# Side-chain variants of a nanobody against a molybdopterin synthase subunit

A tyrosine in a surface loop stood out at this binding site, offering a ring to pack against and both hydroxyl and backbone groups for hydrogen bonds. It belonged to the target, the molybdopterin synthase sulfur carrier subunit from Hypocreales, and the binder was a nanobody (VHH). All structures and binding outcomes described here were computed rather than measured.

Target sequence: MRGDQRKSSKFPSSTSNNFLSTTQSSPNFLEFSRHLASTMSSVPKPPTGHFNVLYFASASSFTGKDYEALPATMPLNKLFAELESKYPGMKAKILDSCLVTVNLDYVDSPSEEGASDTVIQEADEVAIIPPVSSG

Starting binder sequence: EVQLVESGGGVVQPGGSLRLSCAASGFTFSNSDMYWYRQAAGIERELIARIFFFGYTDYVDSVKGRFTISRDNSENTMYLQMNSLRAEDTGLYYCAKNPTRSLSVENLIWGQGTLVTVSS

Predicted starting complex, target first:
Amino acid sequence: MRGDQRKSSKFPSSTSNNFLSTTQSSPNFLEFSRHLASTMSSVPKPPTGHFNVLYFASASSFTGKDYEALPATMPLNKLFAELESKYPGMKAKILDSCLVTVNLDYVDSPSEEGASDTVIQEADEVAIIPPVSSG
Amino acid sequence: EVQLVESGGGVVQPGGSLRLSCAASGFTFSNSDMYWYRQAAGIERELIARIFFFGYTDYVDSVKGRFTISRDNSENTMYLQMNSLRAEDTGLYYCAKNPTRSLSVENLIWGQGTLVTVSS
Repeated sequence: MRGDQRKSSKFPSSTSNNFLSTTQSSPNFLEFSRHLASTMSSVPKPPTGHFNVLYFASASSFTGKDYEALPATMPLNKLFAELESKYPGMKAKILDSCLVTVNLDYVDSPSEEGASDTVIQEADEVAIIPPVSSG
Repeated sequence: EVQLVESGGGVVQPGGSLRLSCAASGFTFSNSDMYWYRQAAGIERELIARIFFFGYTDYVDSVKGRFTISRDNSENTMYLQMNSLRAEDTGLYYCAKNPTRSLSVENLIWGQGTLVTVSS
């Protein structure tokens, strides 16, 4: 539909002229995946006996944080209860519909009678990923 | 056996459109995140779009607004609608998936690719 304006598609005078890798705020190259990778690589190791919870999209906005450390070992359903206690309203807004990963692997959410047996260990990284608002 | 078979590539003039398909089999398609990569001559493959199993989509800036990734879980098929094509979009287009249920893009499983040529 915008083919005519694409005649000046020589804006990138070369395929790498945009320096996509140098425009730090511009690349939302797979914004969700890039954000996950960037957050994980910049997150400090948690204190001994702790794990990190990473907050993405609306979860980050709701908590005001990108991550925080919490004491391990902790069942995932207890994590959700702790988060609601610390951030009132998070269950209804975020946790009931979010996806959860542990060390990048998807795990079942405890949001219903989830007989989730997931237990978070020391040094794990747990990501809270709200799928609806990630659009 | 996991199989990913791309189709829909061809020759098109700048400003034109193509729709690519990736027919998937050998796994539970509805539970898998899916990817489109492209490879121009002399360049390594680059990830251009991702669609999560729950339907959320992501794009690199260079295709955002021109390309649309979608999926049809009832047909086990992922699509890439490519509009306003440019010469720079020329390349071999691959669909891919994670080998496990993971967000990691290491060790992806690849299709064989479909060629897109944009030339006047």

Residues were numbered sequentially along each chain, without an antibody numbering scheme. In the starting model, target Tyr106 met all three complementarity-determining regions (CDRs) of the binder, through Asp33 in CDR1, Phe53 in CDR2, and Arg101 and Leu103 in CDR3. Aromatic residues of CDR2 also covered target Phe32 in a helix and target Leu99 in a strand. Each variant was built from and compared with the current lead, initially the starting binder.

## CDR2 and its neighbouring loops

The Y56R and Y59F variant was predicted to keep about the binding strength of the current lead. Both positions lay in CDR2. Arg56 rested against target Phe32 as the tyrosine had, suggesting that a long side chain with a flat end could stand in for the ring. Binder Tyr59 had only grazed target Asn28, Phe29 and Leu30, and in the shifted pose Phe59 grazed Phe29 alone. Neither edit was kept.

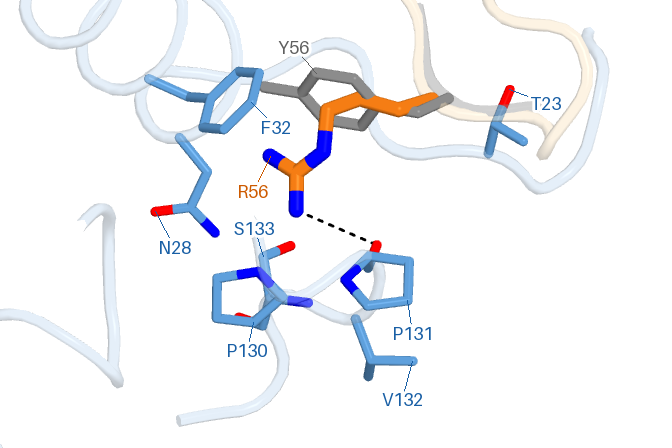
Y56R, with the old side chain in gray, the new one in orange, and target residues including Phe32, Pro131 and Val132 in blue. Each close-up shows one of several predicted models, with close polar atoms joined by dashes; the discussion ignores those that don't recur across predictions.

The variant with D33F and F54W was a far weaker predicted binder than the current lead. Binder Asp33 had hydrogen-bonded to and leaned on target Tyr106, while binder Phe54 had covered target Leu99. No reliable complex emerged. Loss of the polar bond or crowding by either larger side chain could have been responsible, and the pair was dropped.

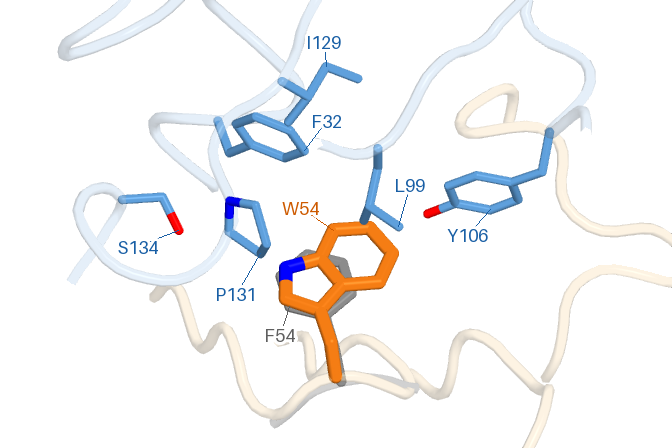
F54W among target Phe32, Leu99, Tyr106, Ile129 and Pro131.

For F52N with E106F, the predicted outcome was a large loss of affinity. Phe52 in CDR2 had lain against target Phe32, whereas Glu106 in CDR3 had no consistent partner. The variant could not be placed with confidence and was set aside. A small polar amide would be a poor substitute in a contact between two rings, although an effect of the CDR3 edit could not be excluded.

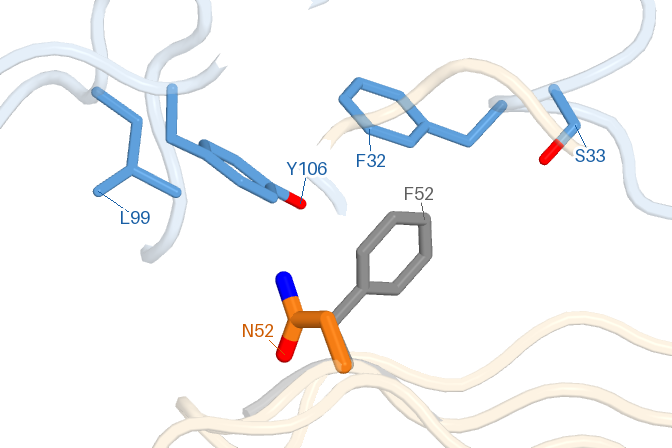
F52N with target Phe32, Ser33, Leu99 and Tyr106.

Introducing F54I and S102M gave much looser binding in the model. The first edit replaced the ring on target Leu99 with a branched aliphatic group. The second removed the hydroxyl of CDR3 Ser102, a residue that had hydrogen-bonded to target Asp105 and the backbone of target Leu104. Methionine cannot donate a side-chain hydrogen bond, but without a trustworthy pose this remained only a possible cause. Both edits were discarded.

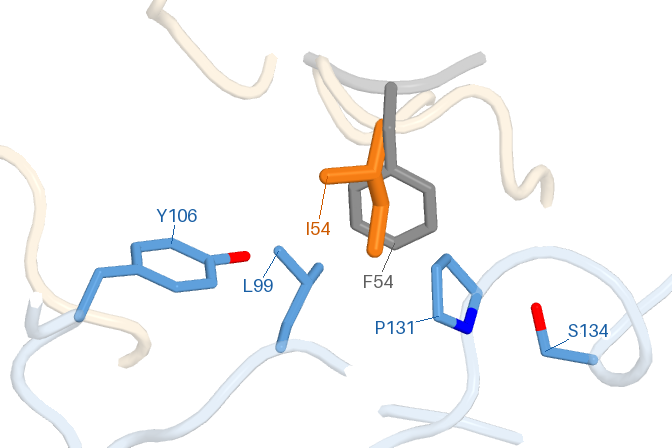
F54I beside target Leu99, Tyr106 and Pro131.

## CDR3 along the target loop

Binding after R50N and R101V was predicted to be greatly reduced. Arg50 in CDR2 had hydrogen-bonded to target Ser33. Arg101 in CDR3 had lain along target Tyr106 and paired with it backbone to backbone. The shorter replacements may have lacked the reach for the side-chain contacts, but no dependable structure was available to show this. The lead was unchanged.

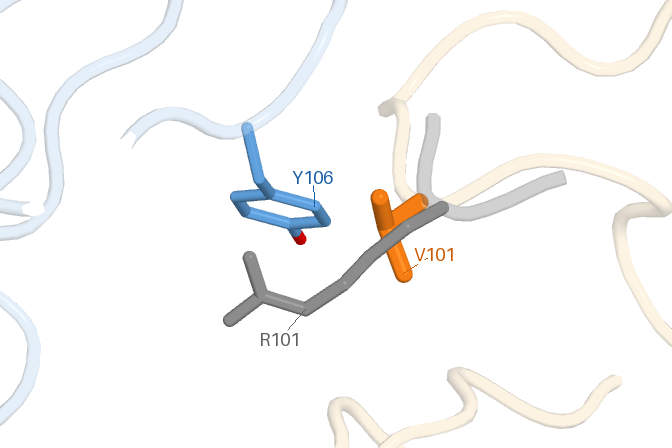
R101V next to target Tyr106.

The modelled interaction of the R50W and S102V variant lost much of the strength of the current lead. No credible pose remained, and the edits were not retained. Valine lacks the hydroxyl that binder Ser102 offered to target Leu104 and Asp105, and a rigid indole might not reproduce the bond from binder Arg50 to target Ser33. Either change could have accounted for the loss.

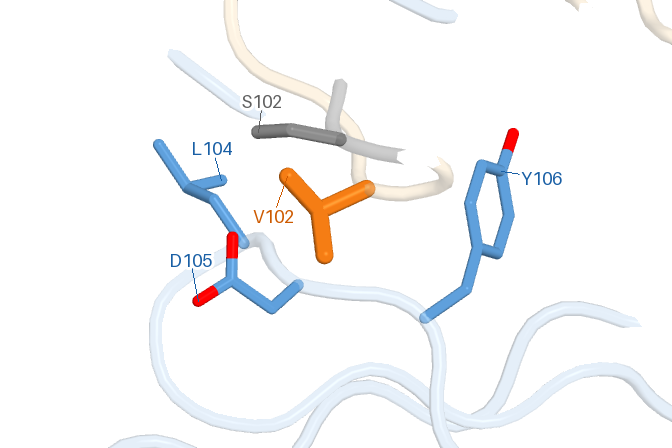
S102V alongside target Leu104, Asp105 and Tyr106.

The F54I and R101L variant was computed to be a far weaker binder than the current lead. It too lacked a reliable pose and was dropped. Both replacements were hydrophobic, so the result suggested that greasiness alone was not enough for at least one of the two contacts, binder Phe54 on target Leu99 or binder Arg101 on target Tyr106.

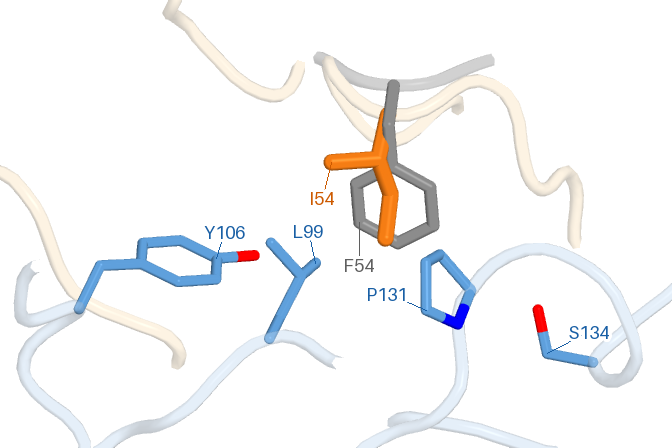
F54I with target Leu99, Tyr106, Pro131 and Ser134.

For S102T with S104R, both in CDR3, the predicted outcome was a gain of affinity. Thr102 preserved the hydrogen bonds to target Asp105 and the backbone of target Leu104. Binder Ser104 had merely brushed that leucine, whereas Arg104 packed against it in a shifted pose. Threonine may have steadied the loop while keeping its hydroxyl, and the long arginine stem may have buried more of the leucine, but the two effects were not separated. This variant became the current lead.

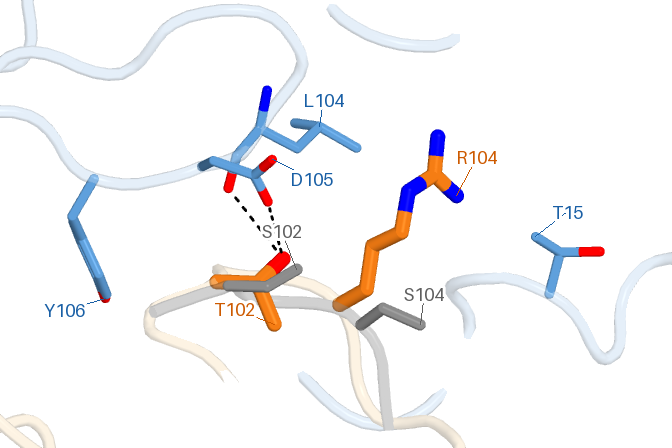
S102T and S104R with target Thr15, Leu104, Asp105 and Tyr106.

Introducing R101I and T102Q into the new lead gave much looser predicted binding. These binder positions had made three hydrogen bonds to the target stretch from Leu104 to Tyr106, and the variant had no well-defined pose. Glutamine is polar but may have been too long to replace threonine, while isoleucine may have fitted the tyrosine less well than arginine. Neither was carried forward.

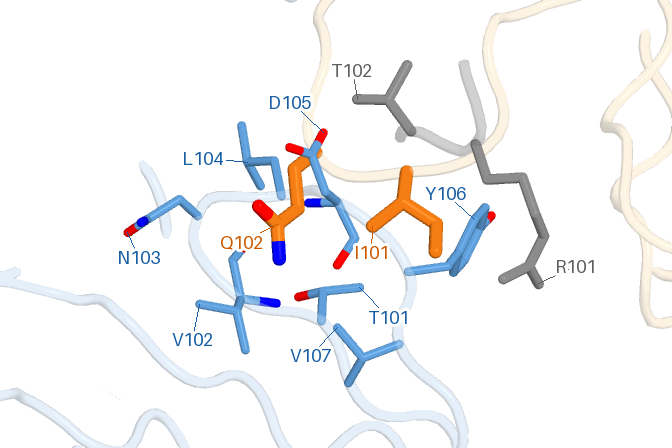
R101I and T102Q along the target segment from Thr101 to Val107.

## The rim of the site and the contacts around target Tyr106

Predicted binding after Y56W and V105K was essentially unchanged. In CDR2, Trp56 kept the tyrosine's contacts with target Phe32 and Val132 and added Pro131. In CDR3, Lys105 found no lasting partner where valine had skimmed target Thr15, Asn18 and Phe19. As the pose shifted, binder Lys64 reached target Leu30 and binder Leu103 left target Thr101. The gains and losses may have cancelled, and the lead stayed as it was.

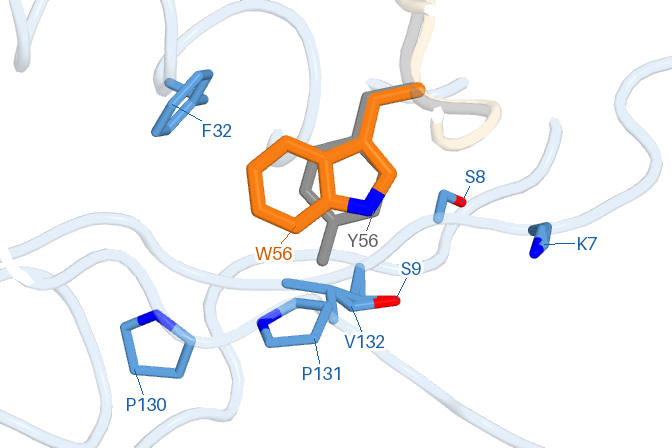
Y56W near target Phe32, Pro130, Pro131 and Val132.

The interaction of the D33S and V105A variant was predicted to be much weaker than that of the current lead. It yielded no convincing complex and was not kept. Binder Val105 had made only glancing contact with target Asn18 and Phe19, so disruption of the bond from binder Asp33 to target Tyr106 seemed the likelier cause. Serine can form hydrogen bonds, but it is shorter than aspartate and uncharged.

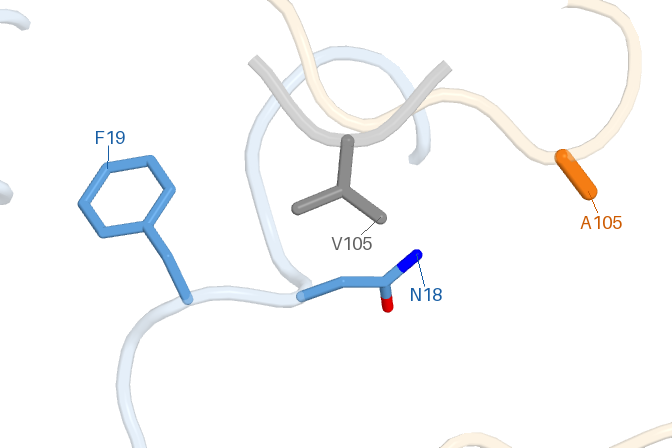
V105A with target Asn18 and Phe19.

The F53V and R104F variant was a weaker binder than the current lead in the model. Binder Val53 still touched target Leu99 and Tyr106, and binder Phe104 met target Asn18 and Phe19 as well as Leu104. In the shifted pose, framework Leu47 reached target Phe29, and binder Phe54 gained packing with target Ile129 and a backbone hydrogen bond to Val132. Binder Leu103 lost target Thr101. These mostly added contacts did not explain the decline, and the edits were left behind.

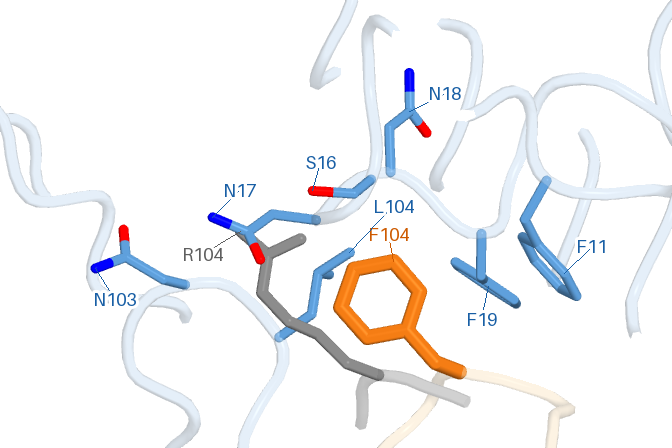
R104F among target Asn18, Phe19, Asn103 and Leu104.

For D33W with R104N, the calculation gave a large loss of affinity. The variant could not be positioned reliably and was discarded. A bulky indole had replaced the small carboxylate beside target Tyr106, and asparagine offered less aliphatic surface than arginine to target Leu104, so both edits were plausible contributors.

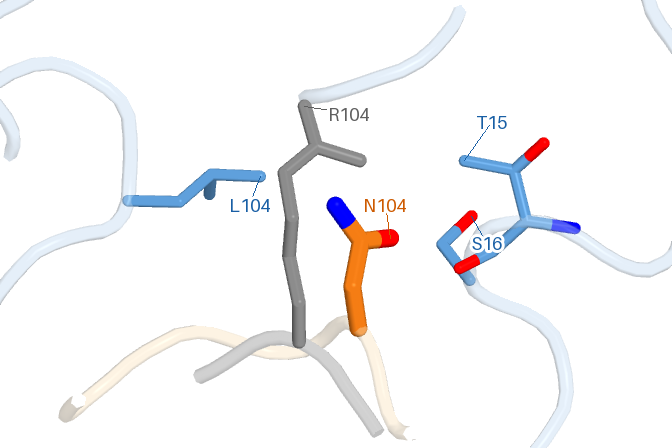
R104N near target Thr15, Ser16 and Leu104.

## The target helix and the flanking binder loops

Introducing D58M and E106Y gave looser predicted binding. Asp58 in CDR2 had rested on target Phe29, and after a shift in pose Met58 touched both Phe29 and Phe32. Binder position 106 made no stable contact as either glutamate or tyrosine. The contacts gave no clear reason for the loss, and neither edit was adopted.

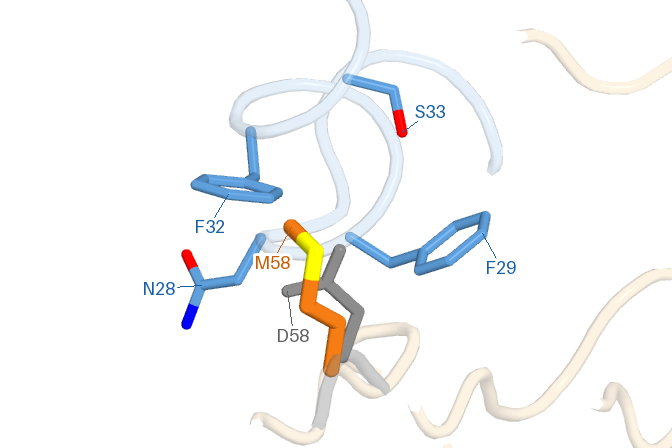
D58M with target Asn28, Phe29, Phe32 and Ser33.

Binding after D33I and F53V was computed to be sharply reduced. Both original binder residues had touched target Tyr106, and Phe53 had also covered target Leu99. This variant had no dependable pose and was dropped. Because F53V had allowed a pose when paired with R104F, suspicion fell mainly on isoleucine at position 33, whose side chain cannot form the aspartate's hydrogen bond.

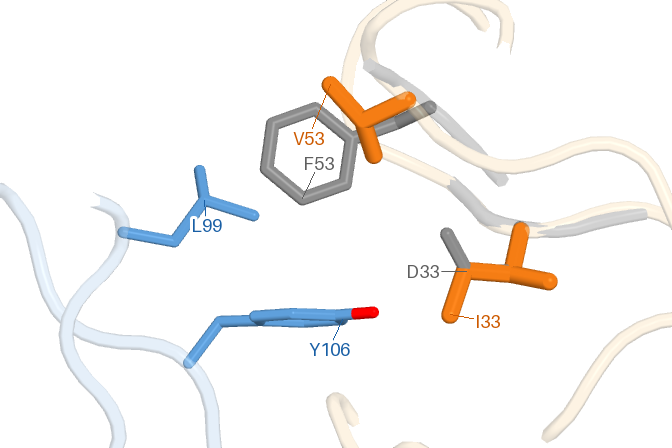
D33I and F53V beside target Leu99 and Tyr106.

The modelled interaction of the D58F and T102D variant lost strength against the current lead. The binder adopted a different pose, with Phe58 on target Leu104 where Asp58 had been on target Phe29. Binder Asp102 kept neither of the threonine's hydrogen bonds. A carboxylate there would lack a donor and could repel target Asp105, although the new ring might also have driven the rearrangement. The lead was retained.

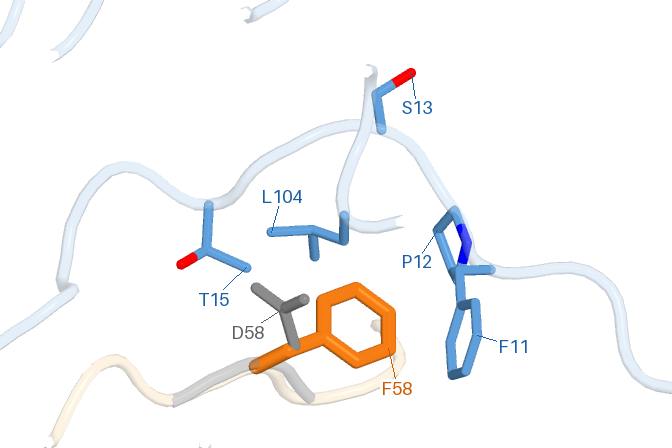
D58F near target Phe11, Pro12 and Leu104.

The F52Y and T57R variant was predicted to be a stronger binder than the current lead. Both edits lay in CDR2. In the lead, Phe52 had only skimmed target Tyr106, whereas Tyr52 settled on target Phe32. Thr57 had grazed target Phe29, and Arg57 had no steady partner. With the shift in pose, binder Phe54 gained packing against target Ile129 and Pro131 and a backbone hydrogen bond to Val132. The benefit may therefore have come from reseating the loop, though neither edit could be credited alone. Both were carried into the new lead.

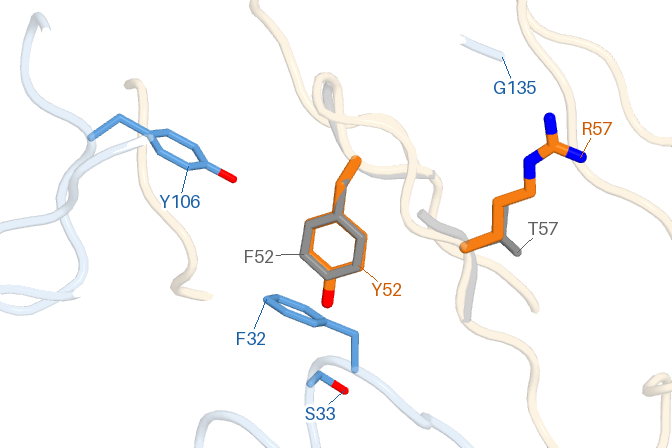
F52Y and T57R with target Phe32, Ser33 and Tyr106.

For R104L with V105Y in CDR3, the predicted outcome was a large loss of affinity. In a shifted pose, the new leucine still met target Leu104, and both new side chains touched target Phe19. However, the hydrogen bond from binder Arg104 to the backbone of target Asn103 was gone. The extra hydrophobic contact may have failed to compensate, or the tyrosine may have displaced the loop. The edits were not kept.

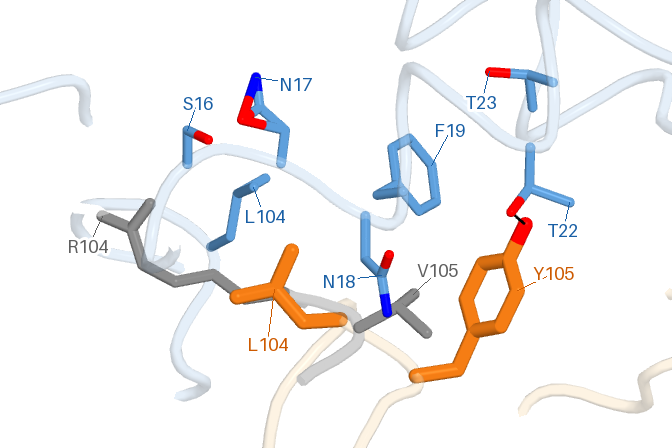
R104L and V105Y among target Asn18, Phe19 and Leu104.

## The interface as a whole

The best design was the F52Y and T57R variant, which also carried S102T and S104R. It was predicted to bind far better than the starting binder, with moderate confidence in the modelled interface.

Final binder sequence: EVQLVESGGGVVQPGGSLRLSCAASGFTFSNSDMYWYRQAAGIERELIARIYFFGYRDYVDSVKGRFTISRDNSENTMYLQMNSLRAEDTGLYYCAKNPTRTLRVENLIWGQGTLVTVSS

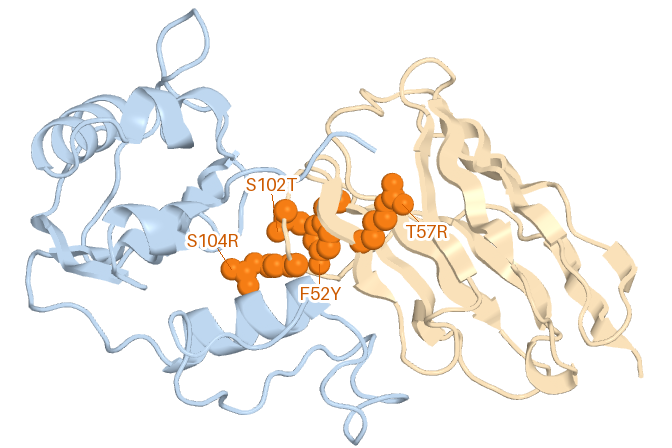
The whole final complex, with the target in pale blue, the binder in pale orange, and side chains that differ from the start as orange spheres.

The predictions favored a binder that enclosed target Tyr106 with Asp33, Phe53, Arg101 and Leu103, the last two also pairing with the backbone of the target loop. Along that loop, they favored a small hydroxyl side chain at binder position 102, facing target Leu104 and Asp105, and an arginine at position 104 that could both pack and donate a hydrogen bond.

On the other side of the site, they favored aromatic residues at binder positions 52 to 54, over the hydrophobic surface of target Phe32, Leu99, Ile129 and Pro131. Position 56 tolerated tyrosine, tryptophan or arginine. Binder Asp58 hydrogen-bonded to the backbone of target Glu31, Phe32 and Ser33, a suitable role for a carboxylate at the start of a helix. Nearby, binder Tyr59 and Val60 held target Phe29, and binder Lys64 formed a salt bridge with target Glu31.

Because edits were always paired, single-position preferences remained inferences. With that limit, the predictions argued against replacing binder Asp33, Arg50, Phe54, Asp58 or Arg101, removing the rings at positions 52 and 53, or giving up the hydroxyl at 102. They also gave no support to trading Arg104 for hydrophobic contact with target Phe19, since variants that gained that packing were still expected to bind less well.